Editing a minibinder against a plasmid stabilization system protein

The target is a plasmid stabilization system protein from Alphaproteobacteria. Its binding site combines a helical face, where charged and nonpolar side chains mix, with several strands and nearby loops.

Target sequence: MPKPWRLTRQAERSLVEIARWTLETFGPRQAEAYEADLIARCAAIAAGEAPSQDCRRLIDPDLPEDLRFTRAGQHFIVFVEMPDQVVVVDVLHSRSDLPRRLASLGPRKDPEQH

The starting binder, 83 residues long: SKYIPAMSITTARRLRRNRPILYDSYADVLGGEPAEGEESEVDKEYAEILKEFGLTIDDVENMSDEEFEEFDRKHFGEDWKQQ

Predicted structure:
Amino acid sequence: MPKPWRLTRQAERSLVEIARWTLETFGPRQAEAYEADLIARCAAIAAGEAPSQDCRRLIDPDLPEDLRFTRAGQHFIVFVEMPDQVVVVDVLHSRSDLPRRLASLGPRKDPEQH
Amino acid sequence: SKYIPAMSITTARRLRRNRPILYDSYADVLGGEPAEGEESEVDKEYAEILKEFGLTIDDVENMSDEEFEEFDRKHFGEDWKQQ
Repeated sequence: MPKPWRLTRQAERSLVEIARWTLETFGPRQAEAYEADLIARCAAIAAGEAPSQDCRRLIDPDLPEDLRFTRAGQHFIVFVEMPDQVVVVDVLHSRSDLPRRLASLGPRKDPEQH
Repeated sequence: SKYIPAMSITTARRLRRNRPILYDSYADVLGGEPAEGEESEVDKEYAEILKEFGLTIDDVENMSDEEFEEFDRKHFGEDWKQQ
């Protein structure tokens, strides 16, 4: 059996946000199909059937070493593979500022940051 | 006007079955205590879909897969999906 996969709250918010944007832009059938494709890619990741890349190497060296990403359509699915599950951490538009969007996952910032 | 859910009940159910971890960020998932969760955005969509039927999420999740498929077909049917 492939590993189960789980969504963080942020990934869940992103998936709903993507679905709403796609609904408003392209209508309900396209939104449903696109969301189904994102879900299918999450399942493929958990099955070990999707190629992925290292976020630390390709996006930002301050990110966790086990953070990976895979493209799905216009988005990157960002995830961690654990021994017993795959955790989808976020789903981000591929043209977004990925280092900025993922910054909260890096080292803790100095409390005096401003 | 009436709220329009962003996804079908089938999609909402599938996402819910991969139930969100209570953590809000990757750091919480990998090394910290779970954050106290805010409400699931998927559950909000699911609940909105079910409002017009007077059902709760629990009502639908207590259905067998066969009962859910019949409910889905009856109310969202071939006419609603692809016909």

All structures and effects described here come from computation, with no experimental measurement. Each round edits the best binder so far, called the reference, and is compared with it.

1. I4L is predicted to diminish binding sharply. In the binder's first helix, I4 hydrogen-bonds through its backbone to target R20. Leucine has the same backbone groups, so that contact doesn't explain the drop, and the edited binder cannot be placed reliably. The starting design remains the reference.

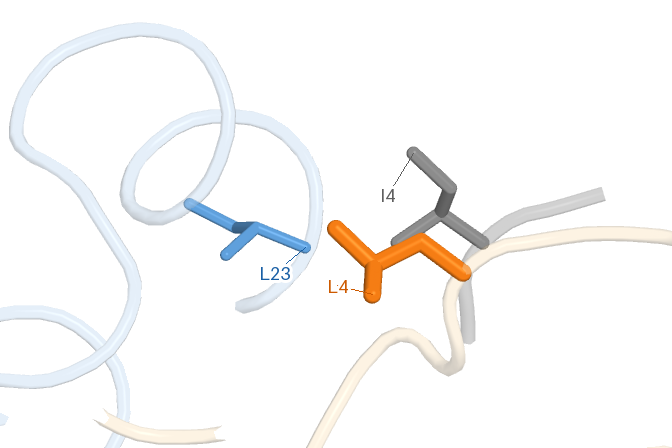
I4L beside target L23, with the old side chain in gray, the new one in orange and the target's residues in blue. In every panel, a dashed line is a polar contact in that particular model; the text counts only contacts that most of the models share.

2. S8N+Y26I is expected to give a much weaker binder and is dropped. Binder S8 hydrogen-bonds to target E32, while Y26, in helix 2, lies against target P64, L67, V80 and L105 and hydrogen-bonds to D66. Isoleucine lacks both ring and hydroxyl, a plausible cost, but the new pose is too uncertain to interpret and neither edit is isolated.

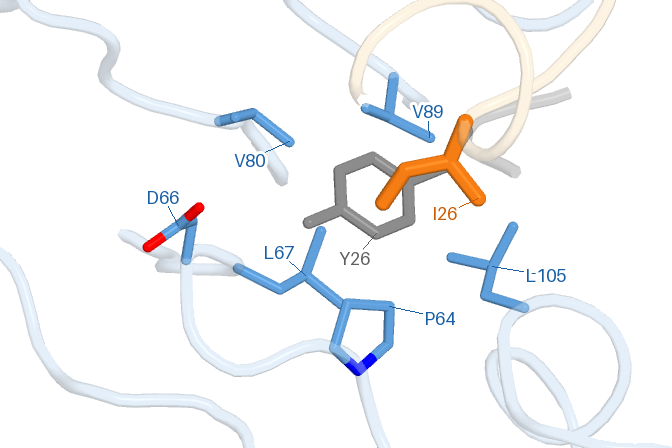
Y26I among target P64, D66, L67, V80, V89 and L105.

3. M7I+K81R is predicted to boost binding. In helix 1, M7 rests on target V16, whereas I7 only grazes A19. In the binder's tail, K81 brushes target R29, but R81 lies against P28, hydrogen-bonds to its backbone and forms a salt bridge with E32. Binder R19 also pairs with target E12. Arginine's multiple hydrogen-bond donors may help, though the credit belongs to the pair, and both edits enter the reference.

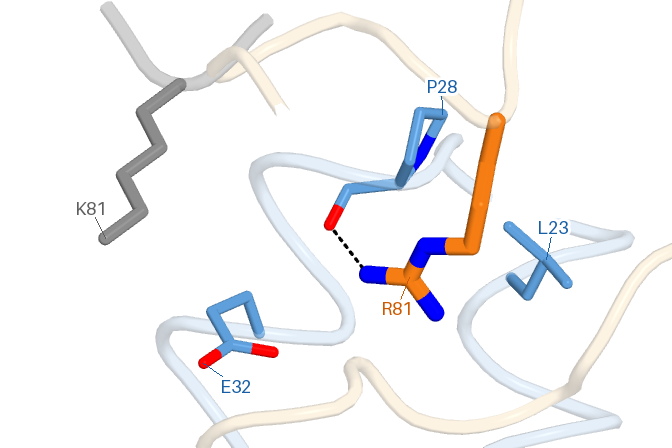
K81R near target L23, P28 and E32, with the old binder laid onto the new pose.

4. P20D is predicted to destabilize the complex. This binder loop position trades proline's contact with target R6 for a salt bridge to it. That looks attractive, so the contacts don't account for the loss; giving up proline's rigidity might carry a cost. The reference is unchanged.

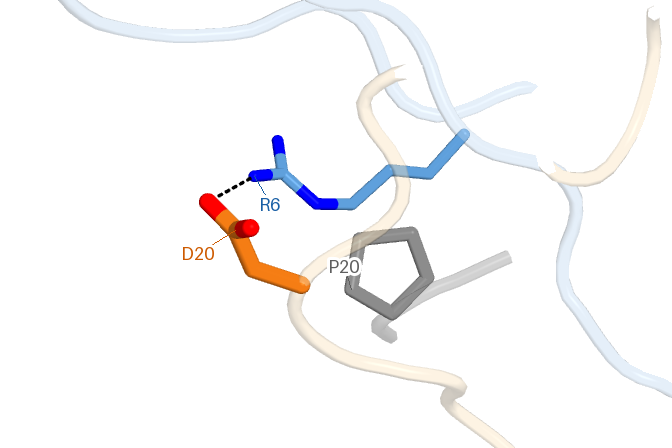
P20D next to target R6.

5. With P20D+D72L, the design is predicted to bind more tightly and becomes the reference. Binder D20 again pairs with target R6. The pose shifts: binder Y3 moves from target R20 to P28, and I4 swaps its backbone hydrogen bond for packing against target R20 and E24. Comparison with round 4 points to D72L, yet this helix 5 position has no lasting target contact before or after, so its effect is presumably indirect.

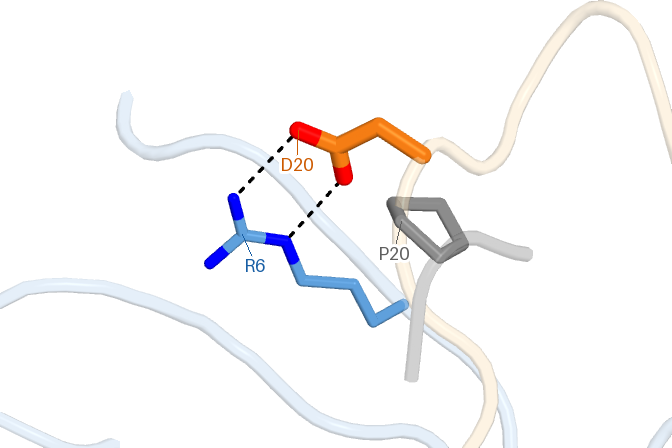
The P20D edit and target R6.

6. R14H+R81M is expected to make a weaker binder. Both arginines, one in helix 1 and one in the tail, form salt bridges with target E32. H14 keeps only the contact with target I39, and M81 touches E32 without the charge pairing or the backbone hydrogen bond to target R29. Losing positive charge near E32 is a likely cause, and both arginines stay.

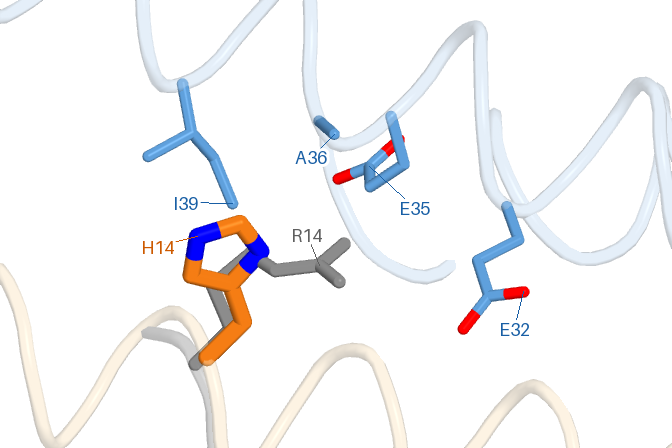
R14H with target E32, E35, A36 and I39.

7. N18L+I21Q is predicted to destabilize the complex greatly, so neither edit is kept. At the end of helix 1, L18 rests on target W5 as N18 does, but Q21 in the following loop loses I21's contact with target R6. The binder shifts, breaking its D20 salt bridge and the contacts of its I7 and L15 with target A19 and I39. Either edit could drive this movement.

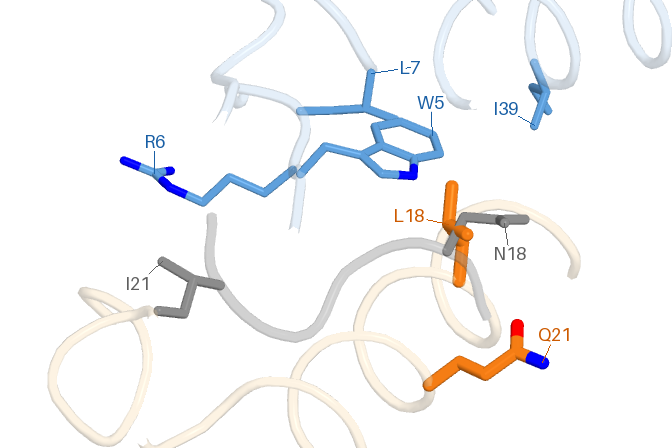
N18L+I21Q with target W5, R6, L7 and I39.

8. I21G is predicted to stabilize the complex and is carried forward. Side-chain contact with target R6 gives way to a hydrogen bond between the backbones of binder G21 and target L7. Binder R19 and D20 gain contacts with target W5 and P4, although D20's salt bridge goes. Glycine's small size and flexibility may let the loop settle along the target strand.

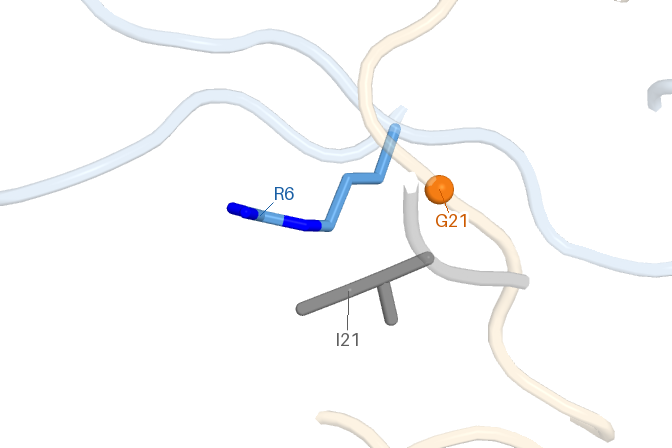
I21G beside target R6.

9. The T11K+R14K variant is predicted to bind more weakly and is set aside. In helix 1, T11 sits against target V16, A19 and E35; K11 loses V16 and makes no salt bridge with E35. K14 keeps arginine's contacts with target A36 and I39, while binder I4 loses target R20 and E24. A long lysine at 11 may unseat the helix, though it is not tested alone.

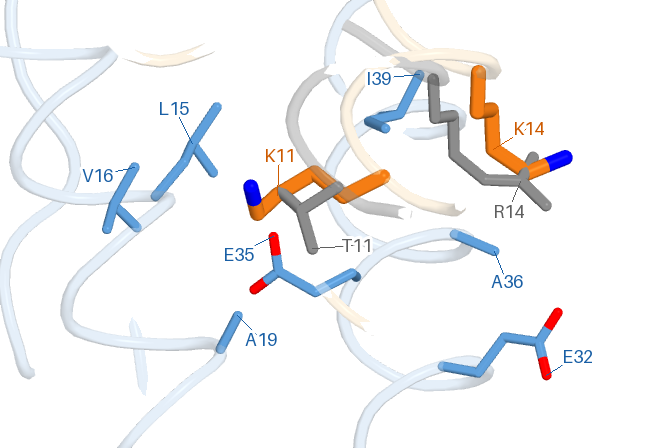
T11K+R14K with target L15, V16, A19, E32, E35, A36 and I39.

10. L22Y is predicted to diminish binding. The binder's loop leucine nestles against target L7 and E12, whereas tyrosine only skims R6 and L7. Binder E38 also loses its backbone hydrogen bond to target R9. The larger ring probably suits this spot less well, and the reference keeps leucine.

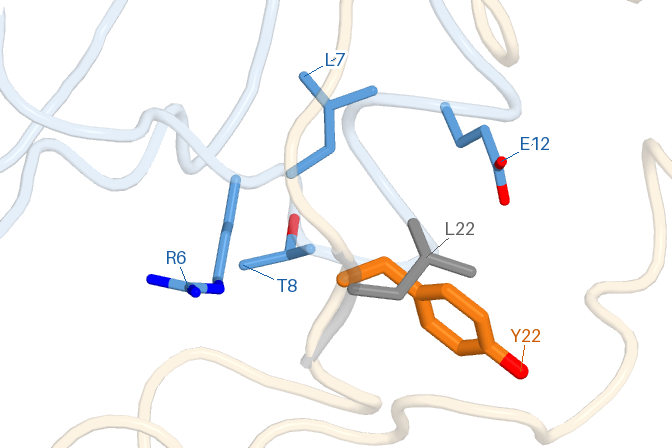
L22Y near target R6, L7, T8 and E12.

11. I7V leaves predicted binding about the same. In the current pose, binder I7 touches target A19, R20, L23 and A31, while valine reaches just A19 and L23. A smaller branched side chain seems sufficient for this largely nonpolar patch, but I7 stays in the reference.

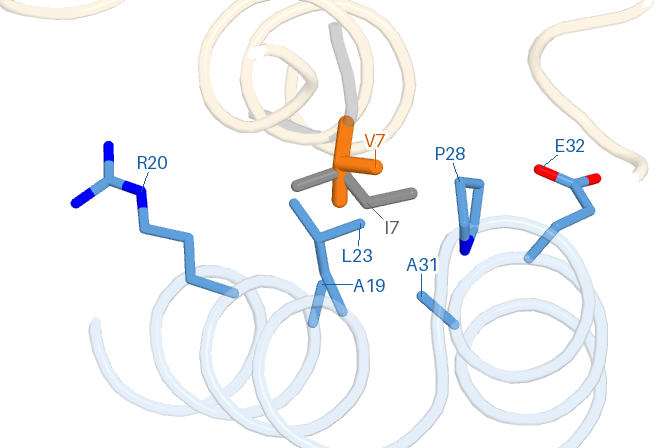
I7V among target A19, R20, L23, P28, A31 and E32.

12. D20P+L22Y is expected to yield a far weaker binder and is discarded. Binder D20 touches target P4 and hydrogen-bonds with W5 and R6; proline, lacking both a backbone NH and a carboxylate, retains only packing against R6. Y22 now contacts target L7 and hydrogen-bonds to E12. The loss exceeds that from L22Y alone, suggesting that D20's hydrogen bonds matter in this version of the loop.

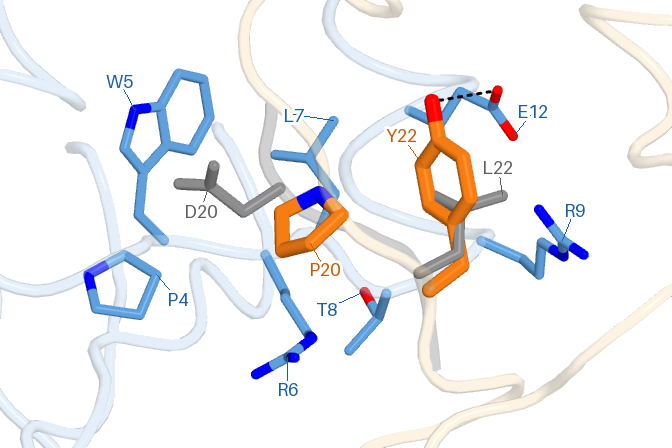
D20P+L22Y with target P4, W5, R6, L7, T8, R9 and E12.

13. E38H+E39D has little effect on predicted binding, and the reference stands. Both loop glutamates hydrogen-bond to target R9 through their backbones. D39 preserves its bond, H38 makes only glancing contact, and binder L22 picks up R9. Reliance on backbone atoms may explain why these side chains can vary.

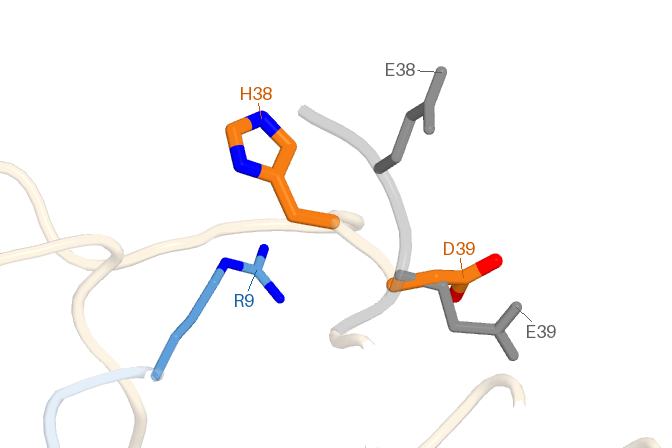
E38H+E39D beside target R9.

14. G21Q+R81K is predicted to diminish binding severely. Q21 touches target R6 but loses glycine's backbone bond to L7. K81 retains the backbone bond to target R29 but no longer forms the E32 salt bridge, despite its charge. Binder S1 and Y3 also leave target L23. Both edits could contribute, and neither is adopted.

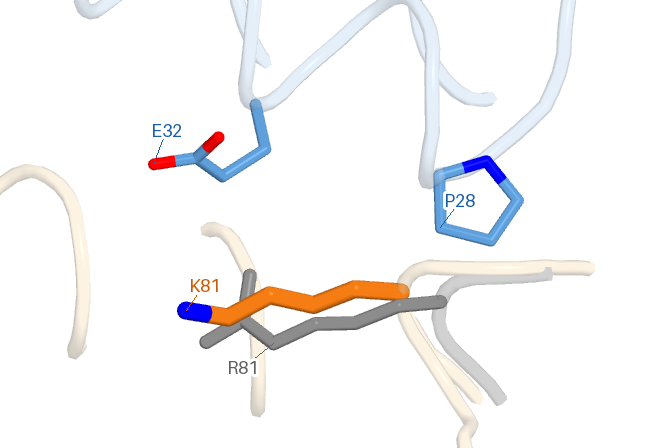
R81K with target P28 and E32.

15. With I7E+R19F, the design is predicted to bind much more weakly, so the reference holds. E7 puts a carboxylate against nonpolar target A19 and L23 and loses R20 and A31. In the loop, F19 preserves arginine's packing against target W5 and L7 but cannot replace its salt bridge with E12. The misplaced charge and the missing one are both plausible costs.

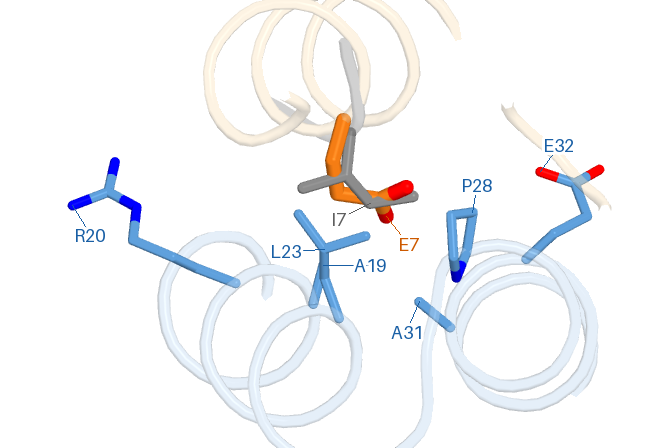
I7E among target A19, R20, L23, P28, A31 and E32.

16. R14K+L22F is predicted to destabilize the complex and is not retained. K14 still touches target A36 and I39, while F22 leaves target L7 and lies against T8, R9 and E12. Binder S8 loses its hydrogen bond to target R20. As with tyrosine, a ring at 22 may fit poorly, although the lysine could contribute.

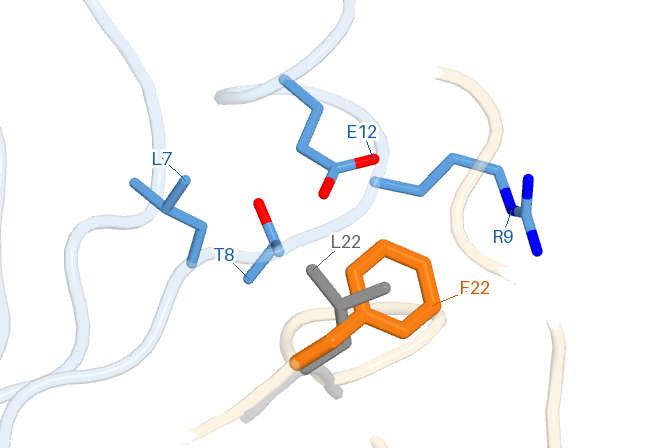
L22F near target L7, T8, R9 and E12.

17. I4M+R14K is expected to bind about as well as the reference, which stays. M4 covers target R20, L23 and E24 just as isoleucine does, and K14 holds target I39 while losing A36. Unless the edits offset each other, lysine is tolerated at 14, which casts more suspicion on its partners in rounds 9 and 16.

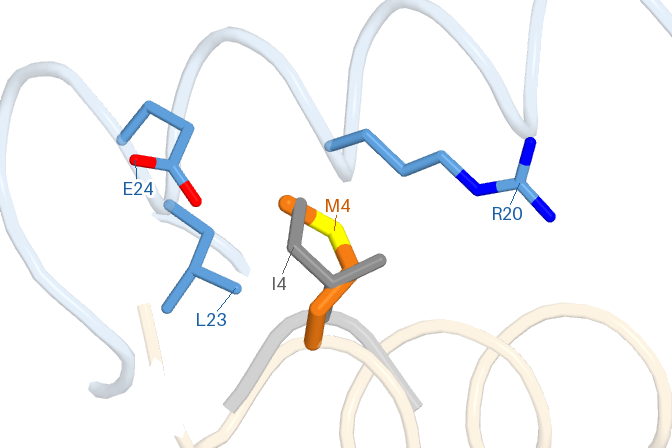
I4M with target R20, L23 and E24.

18. V42T is predicted to diminish binding. In helix 3, V42 lies against target E12, R13 and V16; threonine loses R13, and distant contacts from binder I4 and I7 also slip. The two side chains have similar shapes, so replacing a methyl with a hydroxyl probably spoils nonpolar packing. Valine stays.

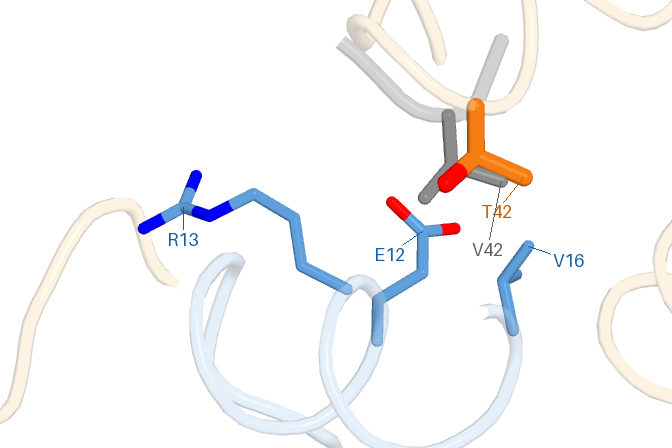
V42T beside target E12, R13 and V16.

The best design overall is the reference from round 8, carrying M7I+P20D+I21G+D72L+K81R. It is predicted to bind far more tightly than the start, with a confidently modelled interface.

Final sequence: SKYIPAISITTARRLRRNRDGLYDSYADVLGGEPAEGEESEVDKEYAEILKEFGLTIDDVENMSDEEFEEFLRKHFGEDWRQQ

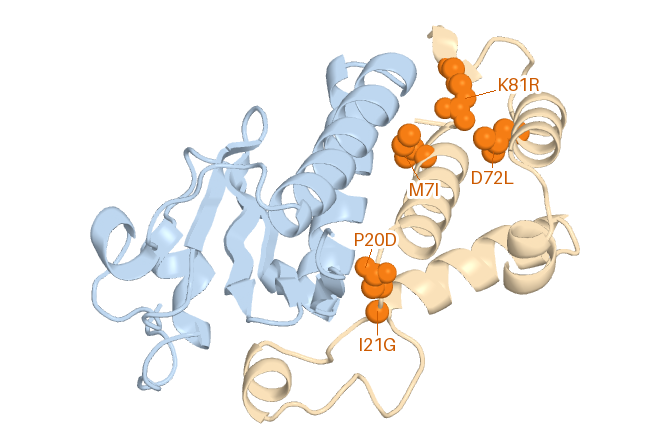
The final complex, with the target in pale blue, the binder in pale orange and side chains that differ from the start as orange spheres.

On the target's helical face, the predictions favor compact, uncharged side chains with nonpolar surface. That means isoleucine or valine at binder position 7 against target A19 and L23, valine at 42 against target V16, and probably threonine at 11. Position 4 takes isoleucine and apparently methionine, though leucine fares badly in the starting design.

Along the target strand around W5 and L7, they favor a binder loop that pairs backbone with backbone, with glycine at 21, leucine at 22 and aspartate at 20. That aspartate is favored only alongside L72, which lies outside the interface. Binder Y23 extends the pairing and Y26 reaches target P64 and D66, though neither is tested alone. The favored design also sets arginines at 19 and 81 against target E12 and E32, with support coming from paired edits.

The predictions argue against aromatic rings at binder position 22 and a hydroxyl at 42. Less directly, they disfavor charge at 7 or 11, glutamine at 21, restoring proline at 20 in the final loop, and replacing either of those arginines.